Biochemist: The target is a bacterial DUF433 domain-containing protein: MKTSVKSVRINDATARDIEQLRRGRRATFSSLASELIAEAAKMRRCPGVVFADGPSGRRARIEGTGIEVWEVIASYLALGKDEKRLKKAYAWLSDRQLLAALGYYRAYPKEMEDLVDANRDMDENIVRERLPFVRRSPR

The starting minibinder is: SRFEKAKEKLLKKLKATTDVEEQKEFAAEFFEDVEEAEEDAAEGDPEEAVTEEDVGGVVGEAEQYMSPEAQYFLRMLYPVWLAQ

Here is the predicted structure of the unmutated complex.
């Protein structure tokens, strides 16, 4: 992991906002500021994606929904990267929403693939215990 | 069809509760019911055929009656089913 130190000036109002966000977390000012900067850059690069806290941590999600981007990517990969099948599987999402998820994957493929892989490994164990119909691949 | 009965059962149960753990249980039951419908289709009953569009439509509809935590649980199960 490569990091560097950069210095920025932050006005008092912004610094107070960050301090207030920090109180609900065990985060330093520096670590939270770094997170906010990274997320803002990603959202500027990838319209239609926002970041929010979820049950498994803070992750990219499709704006206006509770759906995390990696969930859609997991389905996309499971469907053999077939966009027509993906649209049918997520028929309640607009074309713009699905394109936002795919655009994010294109920009940050490792981030998404790491999340998909992590959840596949955990899901196979939990799902087998709770959904006995699930079978191991290949079929 | 067994799939349409499974859909109706899920939605009826979700409308009758606000309890998160019950909603998760009903989501898991729905996918078990879908598996049974898929088994019937594999044995040559074409009215039991189940598609990703069918199941995805139920996922989208069911979410409006579920808490955010239960919605996440439902969506975690869906990609697993799709991968089969």
């Amino acid at each position: 992991m490569k990091t560097s130190v950069k210095s920025v000036r932050i006005n008092d109002a912004t610094a107070r906002d960050i301090e207030q966000l920090r109180r609900g977390r065990r985060a330093t000012f520096s670590s939270l500021a770094s997170e906010l900067i990274a997320e803002a850059a990603k959202m500027r690069r990838c319209p239609g994606v926002v970041f929010a806290d979820g049950p498994s941590g803070r992750r990219a999600r499709i704006e206006g929904t509770g759906i995390e981007v990696w969930e859609v990517i997991a389905s996309y990969l499971a469907l053999g990267k077939d966009e027509k099948r993906l649209k049918k599987a997520y028929a309640w999402l607009s074309d713009r929403q699905l394109l936002a998820a795919l655009g994010y994957y294109r920009a940050y493929p490792k981030e998404m693939e790491d999340l998909v892989d992590a959840n596949r490994d955990m899901d196979e164990n939990i799902v087998r215990e709770r959904l006995p119909f699930v079978r191991r691949s290949p079929r | 069809s067994r799939f349409e009965k499974a859909k109706e059962k899920l939605l009826k149960k979700l409308k009758a509760t606000t309890d998160v753990e019950e909603q998760k249980e009903f989501a898991a039951e729905f996918f078990e019911d879908v598996e049974e419908a898929e088994e019937d289709a594999a044995e040559g009953d074409p009215e039991e055929a189940v598609t990703e569009e069918d199941v995805g439509g139920v996922v989208g509809e069911a979410e409006q009656y579920m808490s955010p935590e239960a919605q996440y649980f439902l969506r975690m199960l869906y990609p697993v089913w799709l991968a089969q």

Structural biologist: All structures and binding effects here are computed, not measured, and may be mistaken.

Biochemist: Binder Tyr78 touches target Ala89 and Tyr90, hydrogen-bonding to the Ala89 backbone, while binder Gln84 meets target Phe133 and Arg139. Could Tyr78 to Phe with Gln84 to Arg cost some grip?

Structural biologist: No, the predicted grip tightens, making this the working design. Phe78 keeps both neighbours without the hydrogen bond, Arg84 has no lasting partner, and some contacts with target Leu131 and Phe133 disappear. These losses don't explain the gain, and neither mutation can be credited alone.

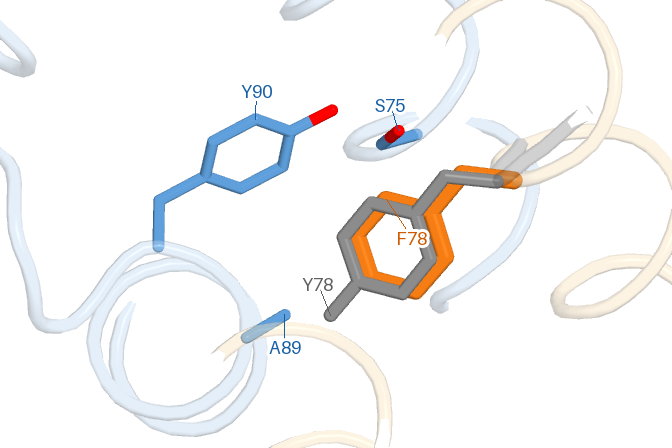
Tyr78 to Phe, with the old side chain gray, the new one orange, and target Ser75, Ala89 and Tyr90 blue. Throughout, dashed lines are the polar contacts of just the one model drawn; some don't hold up in repeat predictions, and the text doesn't count them.

Biochemist: Binder Val80 now only grazes target Asp123. Assess whether Val80 to Leu damages binding.

Structural biologist: It doesn't; predicted binding improves greatly, so Leu80 joins the working design. It brushes target Asn119, Arg120 and Phe133. Leucine's longer reach and greater helix preference may help, though such light contacts hardly explain so much.

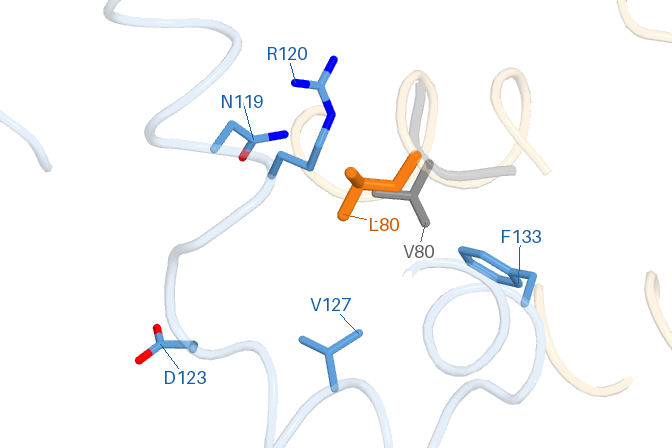
Val80 to Leu, with target Asn119, Arg120, Asp123, Val127 and Phe133.

Biochemist: Binder Phe78 rests against target Ala89 and Tyr90. Would Phe78 to Trp bind weaker than the working design, or stronger?

Structural biologist: Much weaker, by prediction. Trp78 keeps both contacts and hydrogen-bonds to the Ala89 backbone, but binder Glu52 loses Ala89. The larger ring may crowd this spot.

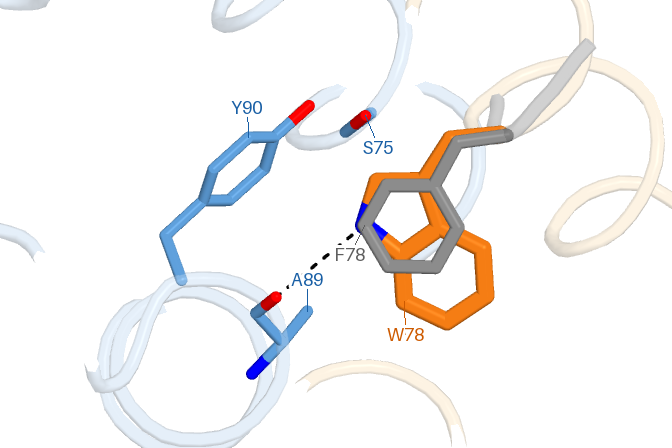
Phe78 to Trp, with target Ser75, Ala89 and Tyr90.

Biochemist: In the working design, binder Phe31 again touches target Phe133. How would you describe the impact of Phe31 to Ile?

Structural biologist: Negative, the prediction says. Ile31 holds no target contact, probably lacking the ring's reach.

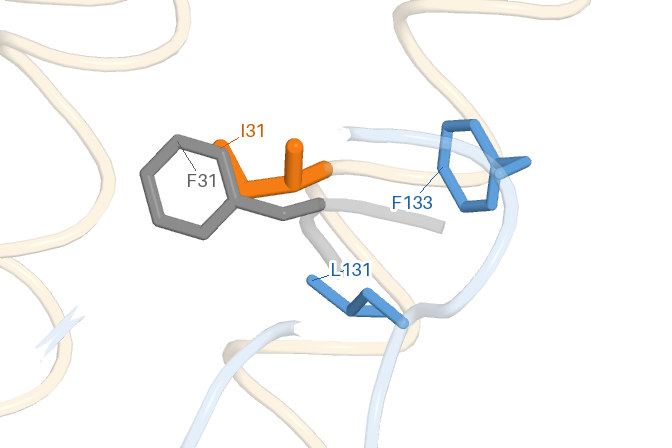
Phe31 to Ile, with target Leu131 and Phe133.

Biochemist: Binder Met76 contacts target Trp70 and Met122, with a backbone hydrogen bond to Asn119; binder Leu82 meets target Ser75 and Leu79. Could Met76 to Glu with Leu82 to Phe loosen the grip?

Structural biologist: Yes, the modelled grip loosens sharply. Glu76 retains only Trp70, while Phe82 adds target Ala89. A charge among hydrophobic neighbours is a plausible cause, but the bulkier Phe82 could contribute.

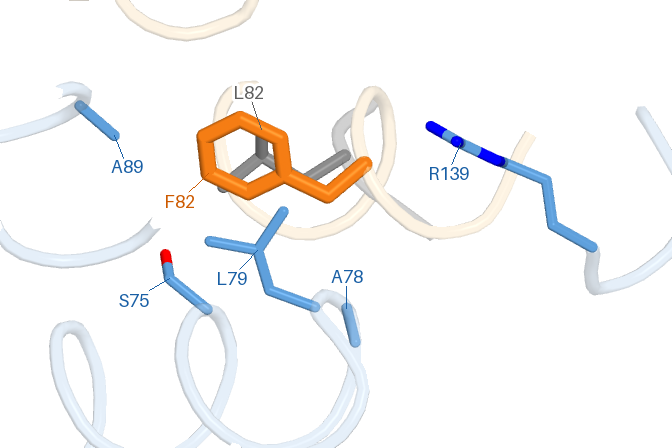
Leu82 to Phe, with target Ser75, Ala78, Leu79 and Ala89.

Biochemist: Binder Ser67 lies in a loop, without a regular target partner. Assess whether Ser67 to Thr damages binding.

Structural biologist: It doesn't; computed binding is stable. Thr67 also stays clear of the target, so its extra methyl probably matters little. We keep serine.

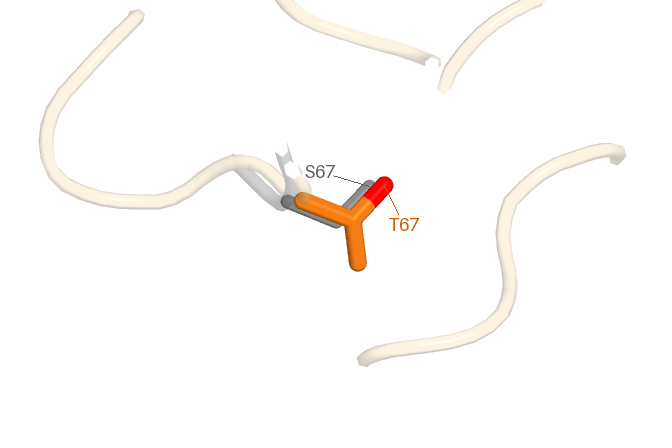
Ser67 to Thr, with no target residue near enough to draw.

Biochemist: Binder Glu53 lies against target Lys88. Would Glu53 to Ala bind weaker or stronger?

Structural biologist: Weaker, according to the model. Ala53 still touches Lys88, but presumably misses glutamate's length and its negative charge near the lysine.

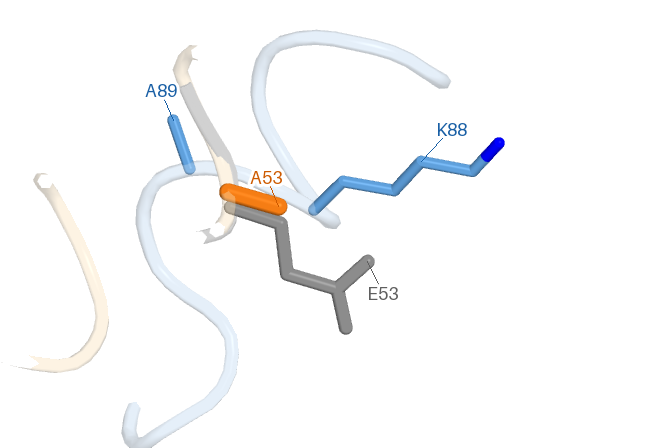
Glu53 to Ala, with target Lys88 and Ala89.

Biochemist: Binder Leu77 contacts target Leu131, and binder Ala83 skims target Ala78. What is the impact of Leu77 to Thr with Ala83 to Leu?

Structural biologist: Strongly negative, as modelled. Thr77 only brushes target Val127, while Leu83 settles against Ala78. New contacts with target Arg130 don't compensate. Lost hydrophobic contact at 77 or crowding at 83 could be responsible.

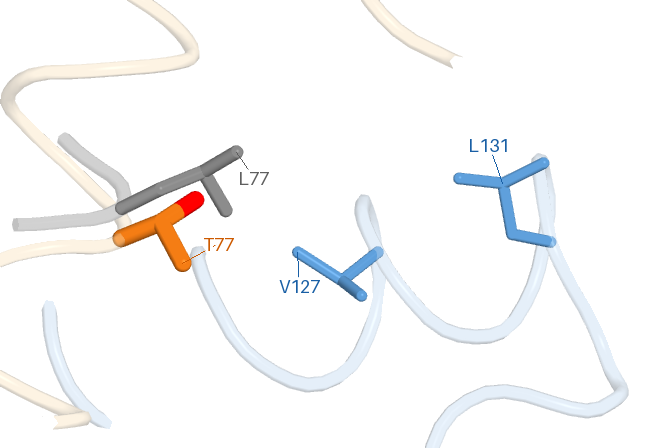
Leu77 to Thr, with target Val127 and Leu131.

Biochemist: Binder Glu25 forms a salt bridge with target Arg130. Could Glu25 to Lys cost some grip?

Structural biologist: Yes, the grip is expected to loosen. Lys25 finds no partner, and reversing the charge likely turns attraction into repulsion.

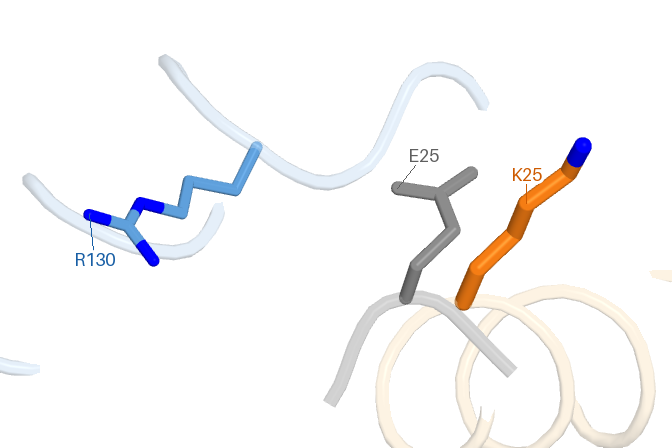
Glu25 to Lys, with target Arg130.

Biochemist: Binder Arg75 hydrogen-bonds to the target's Gly66 backbone, touches Ile67 and salt-bridges to Glu71. Assess whether Arg75 to Met, together with Glu53 to Trp beside target Lys88, damages binding.

Structural biologist: It does; predicted binding suffers badly. Trp53 still meets Lys88, and Met75 touches Ile67 and Glu71, but the hydrogen bond and salt bridge vanish. Both mutations remove a charge facing its opposite, so either may matter.

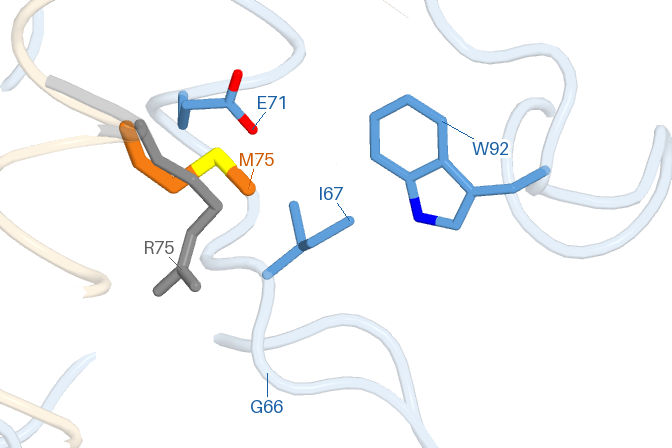
Arg75 to Met, with target Gly66, Ile67, Glu71 and Trp92.

Biochemist: Binder Glu32 contacts target Arg130 and Leu131; binder Gly56 grazes target Ala89 and Trp92. Would Glu32 to Asp with Gly56 to Asp bind weaker or stronger?

Structural biologist: Far weaker, the model suggests. It cannot place the binder reliably, so no contacts can explain this. Aspartate is generally unfavorable within helices, and both sites are helical.

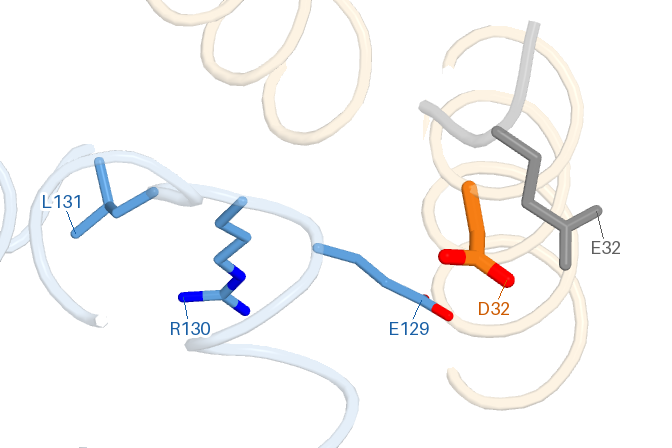
Glu32 to Asp, with target Glu129, Arg130 and Leu131.

Biochemist: Binder Gly60 makes glancing contact with target Trp92. How would you describe the impact of Gly60 to Trp?

Structural biologist: Negligible, by prediction, so glycine stays. Trp60 does lie against Trp92, but added contact evidently needn't bring a gain.

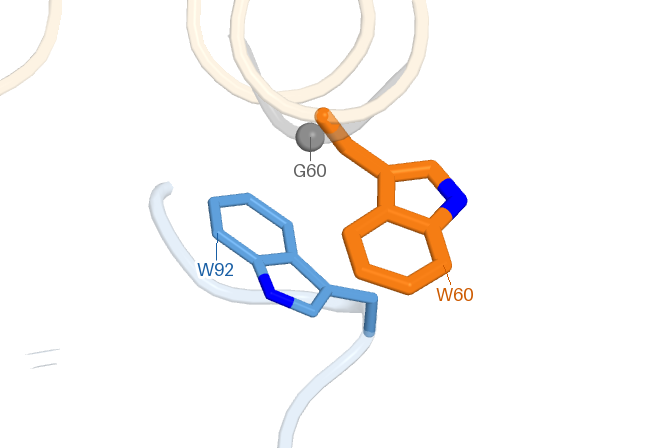
Gly60 to Trp, with target Trp92.

Biochemist: Binder Glu53 still touches target Lys88, and binder Leu77 target Leu131. Could Glu53 to Asp with Leu77 to Phe cost some grip?

Structural biologist: Yes, the computed grip loosens greatly. Asp53 keeps Lys88, while Phe77 trades Leu131 for target Val127. The shorter acid or the larger ring may fit poorly; this design cannot separate them.

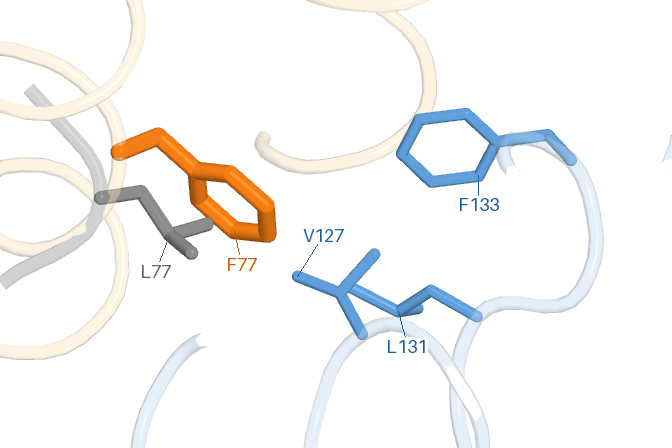
Leu77 to Phe, with target Val127, Leu131 and Phe133.

Biochemist: Binder Pro79 sits against target Ala74 and Ser75. Assess whether Pro79 to Ile damages binding.

Structural biologist: It doesn't; modelled binding improves, and Ile79 enters the working design. The binder shifts, with Ile79 meeting target Trp70, Glu71 and Ala74, and binder Met76 gaining Glu71, though contacts with target Ala89 and Arg59 are lost elsewhere. Isoleucine probably fills the space better, and it restores a helical backbone NH.

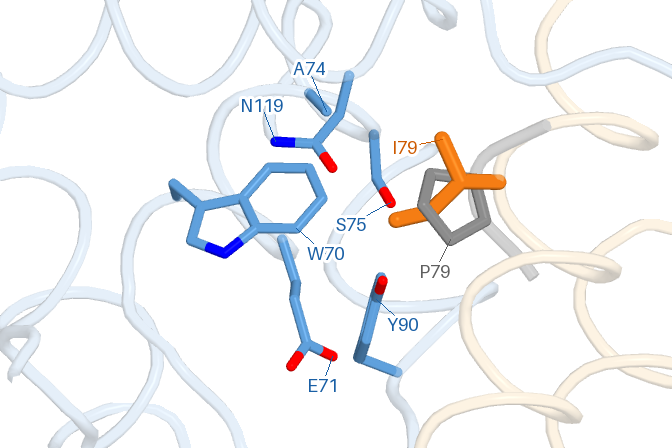
Pro79 to Ile, with target Trp70, Glu71, Ala74 and Ser75.

Biochemist: Binder Lys9, in the first helix, has no consistent target contact. Would Lys9 to Arg bind weaker or stronger?

Structural biologist: Probably neither; the predictions are roughly equal. Arg9 keeps the charge and likewise finds no partner. Lysine stays.

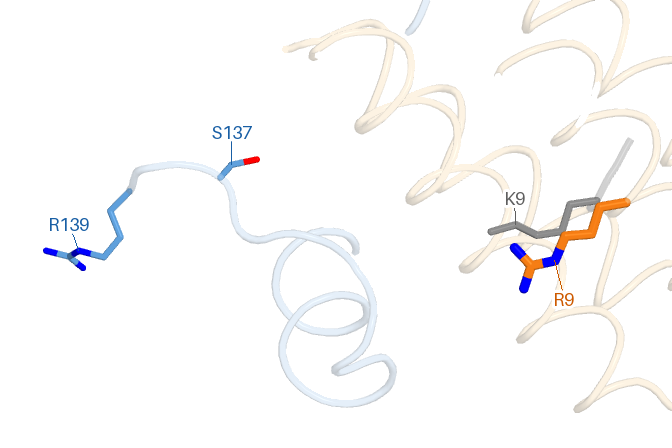
Lys9 to Arg, with target Ser137 and Arg139.

Biochemist: Binder Arg75 still engages target Gly66, Ile67 and Glu71. What is the impact of Arg75 to Ser alone?

Structural biologist: Strongly negative, in the prediction. Ser75 hydrogen-bonds to Glu71 but loses the salt bridge and both other partners, and the binder shifts. As the methionine variant also hinted, this site seems to need length and positive charge together.

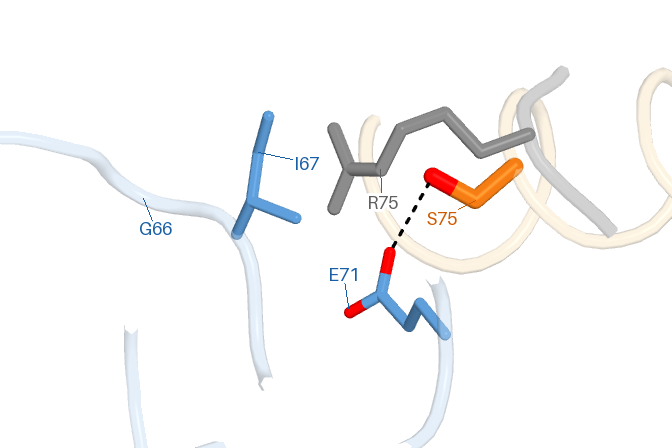
Arg75 to Ser, with target Gly66, Ile67 and Glu71.

Biochemist: Which design is best overall?

Structural biologist: The one carrying Tyr78 to Phe, Pro79 to Ile, Val80 to Leu and Gln84 to Arg. With a confidently modelled interface, it is predicted to bind far better than the start: SRFEKAKEKLLKKLKATTDVEEQKEFAAEFFEDVEEAEEDAAEGDPEEAVTEEDVGGVVGEAEQYMSPEAQYFLRMLFILWLAR

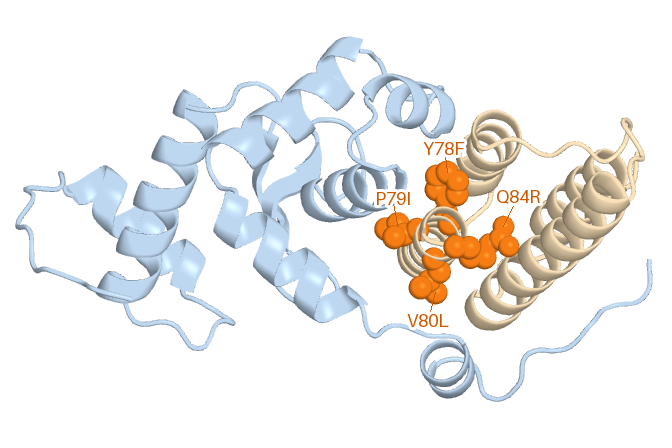
The final complex, with the target pale blue, the binder pale orange and the changed side chains as orange spheres.

Biochemist: What does this target want from a binder?

Structural biologist: The predictions favor a hydrophobic face on the binder's fourth helix: Phe78 against target Ala89 and Tyr90, Ile79 against Trp70 and Ala74, and Leu80, which ends up against Met122. The binder's Met76, Leu77 and Leu82 complete that face, though they were only changed in paired mutations.

Around it, they favor complementary charges: binder Arg75 for target Glu71 and the Gly66 backbone, Glu53 near target Lys88, and Glu25, which paired with target Arg130 when tested. In the final model, binder Glu52 also bridges to target Arg85, and binder Glu32 and Glu36 to target Arg136.

They disfavor removing or reversing the charge at binder positions 25, 53 and 75, replacing Phe31 with isoleucine, and enlarging position 78 to tryptophan. Extra contacts alone do not ensure a predicted gain.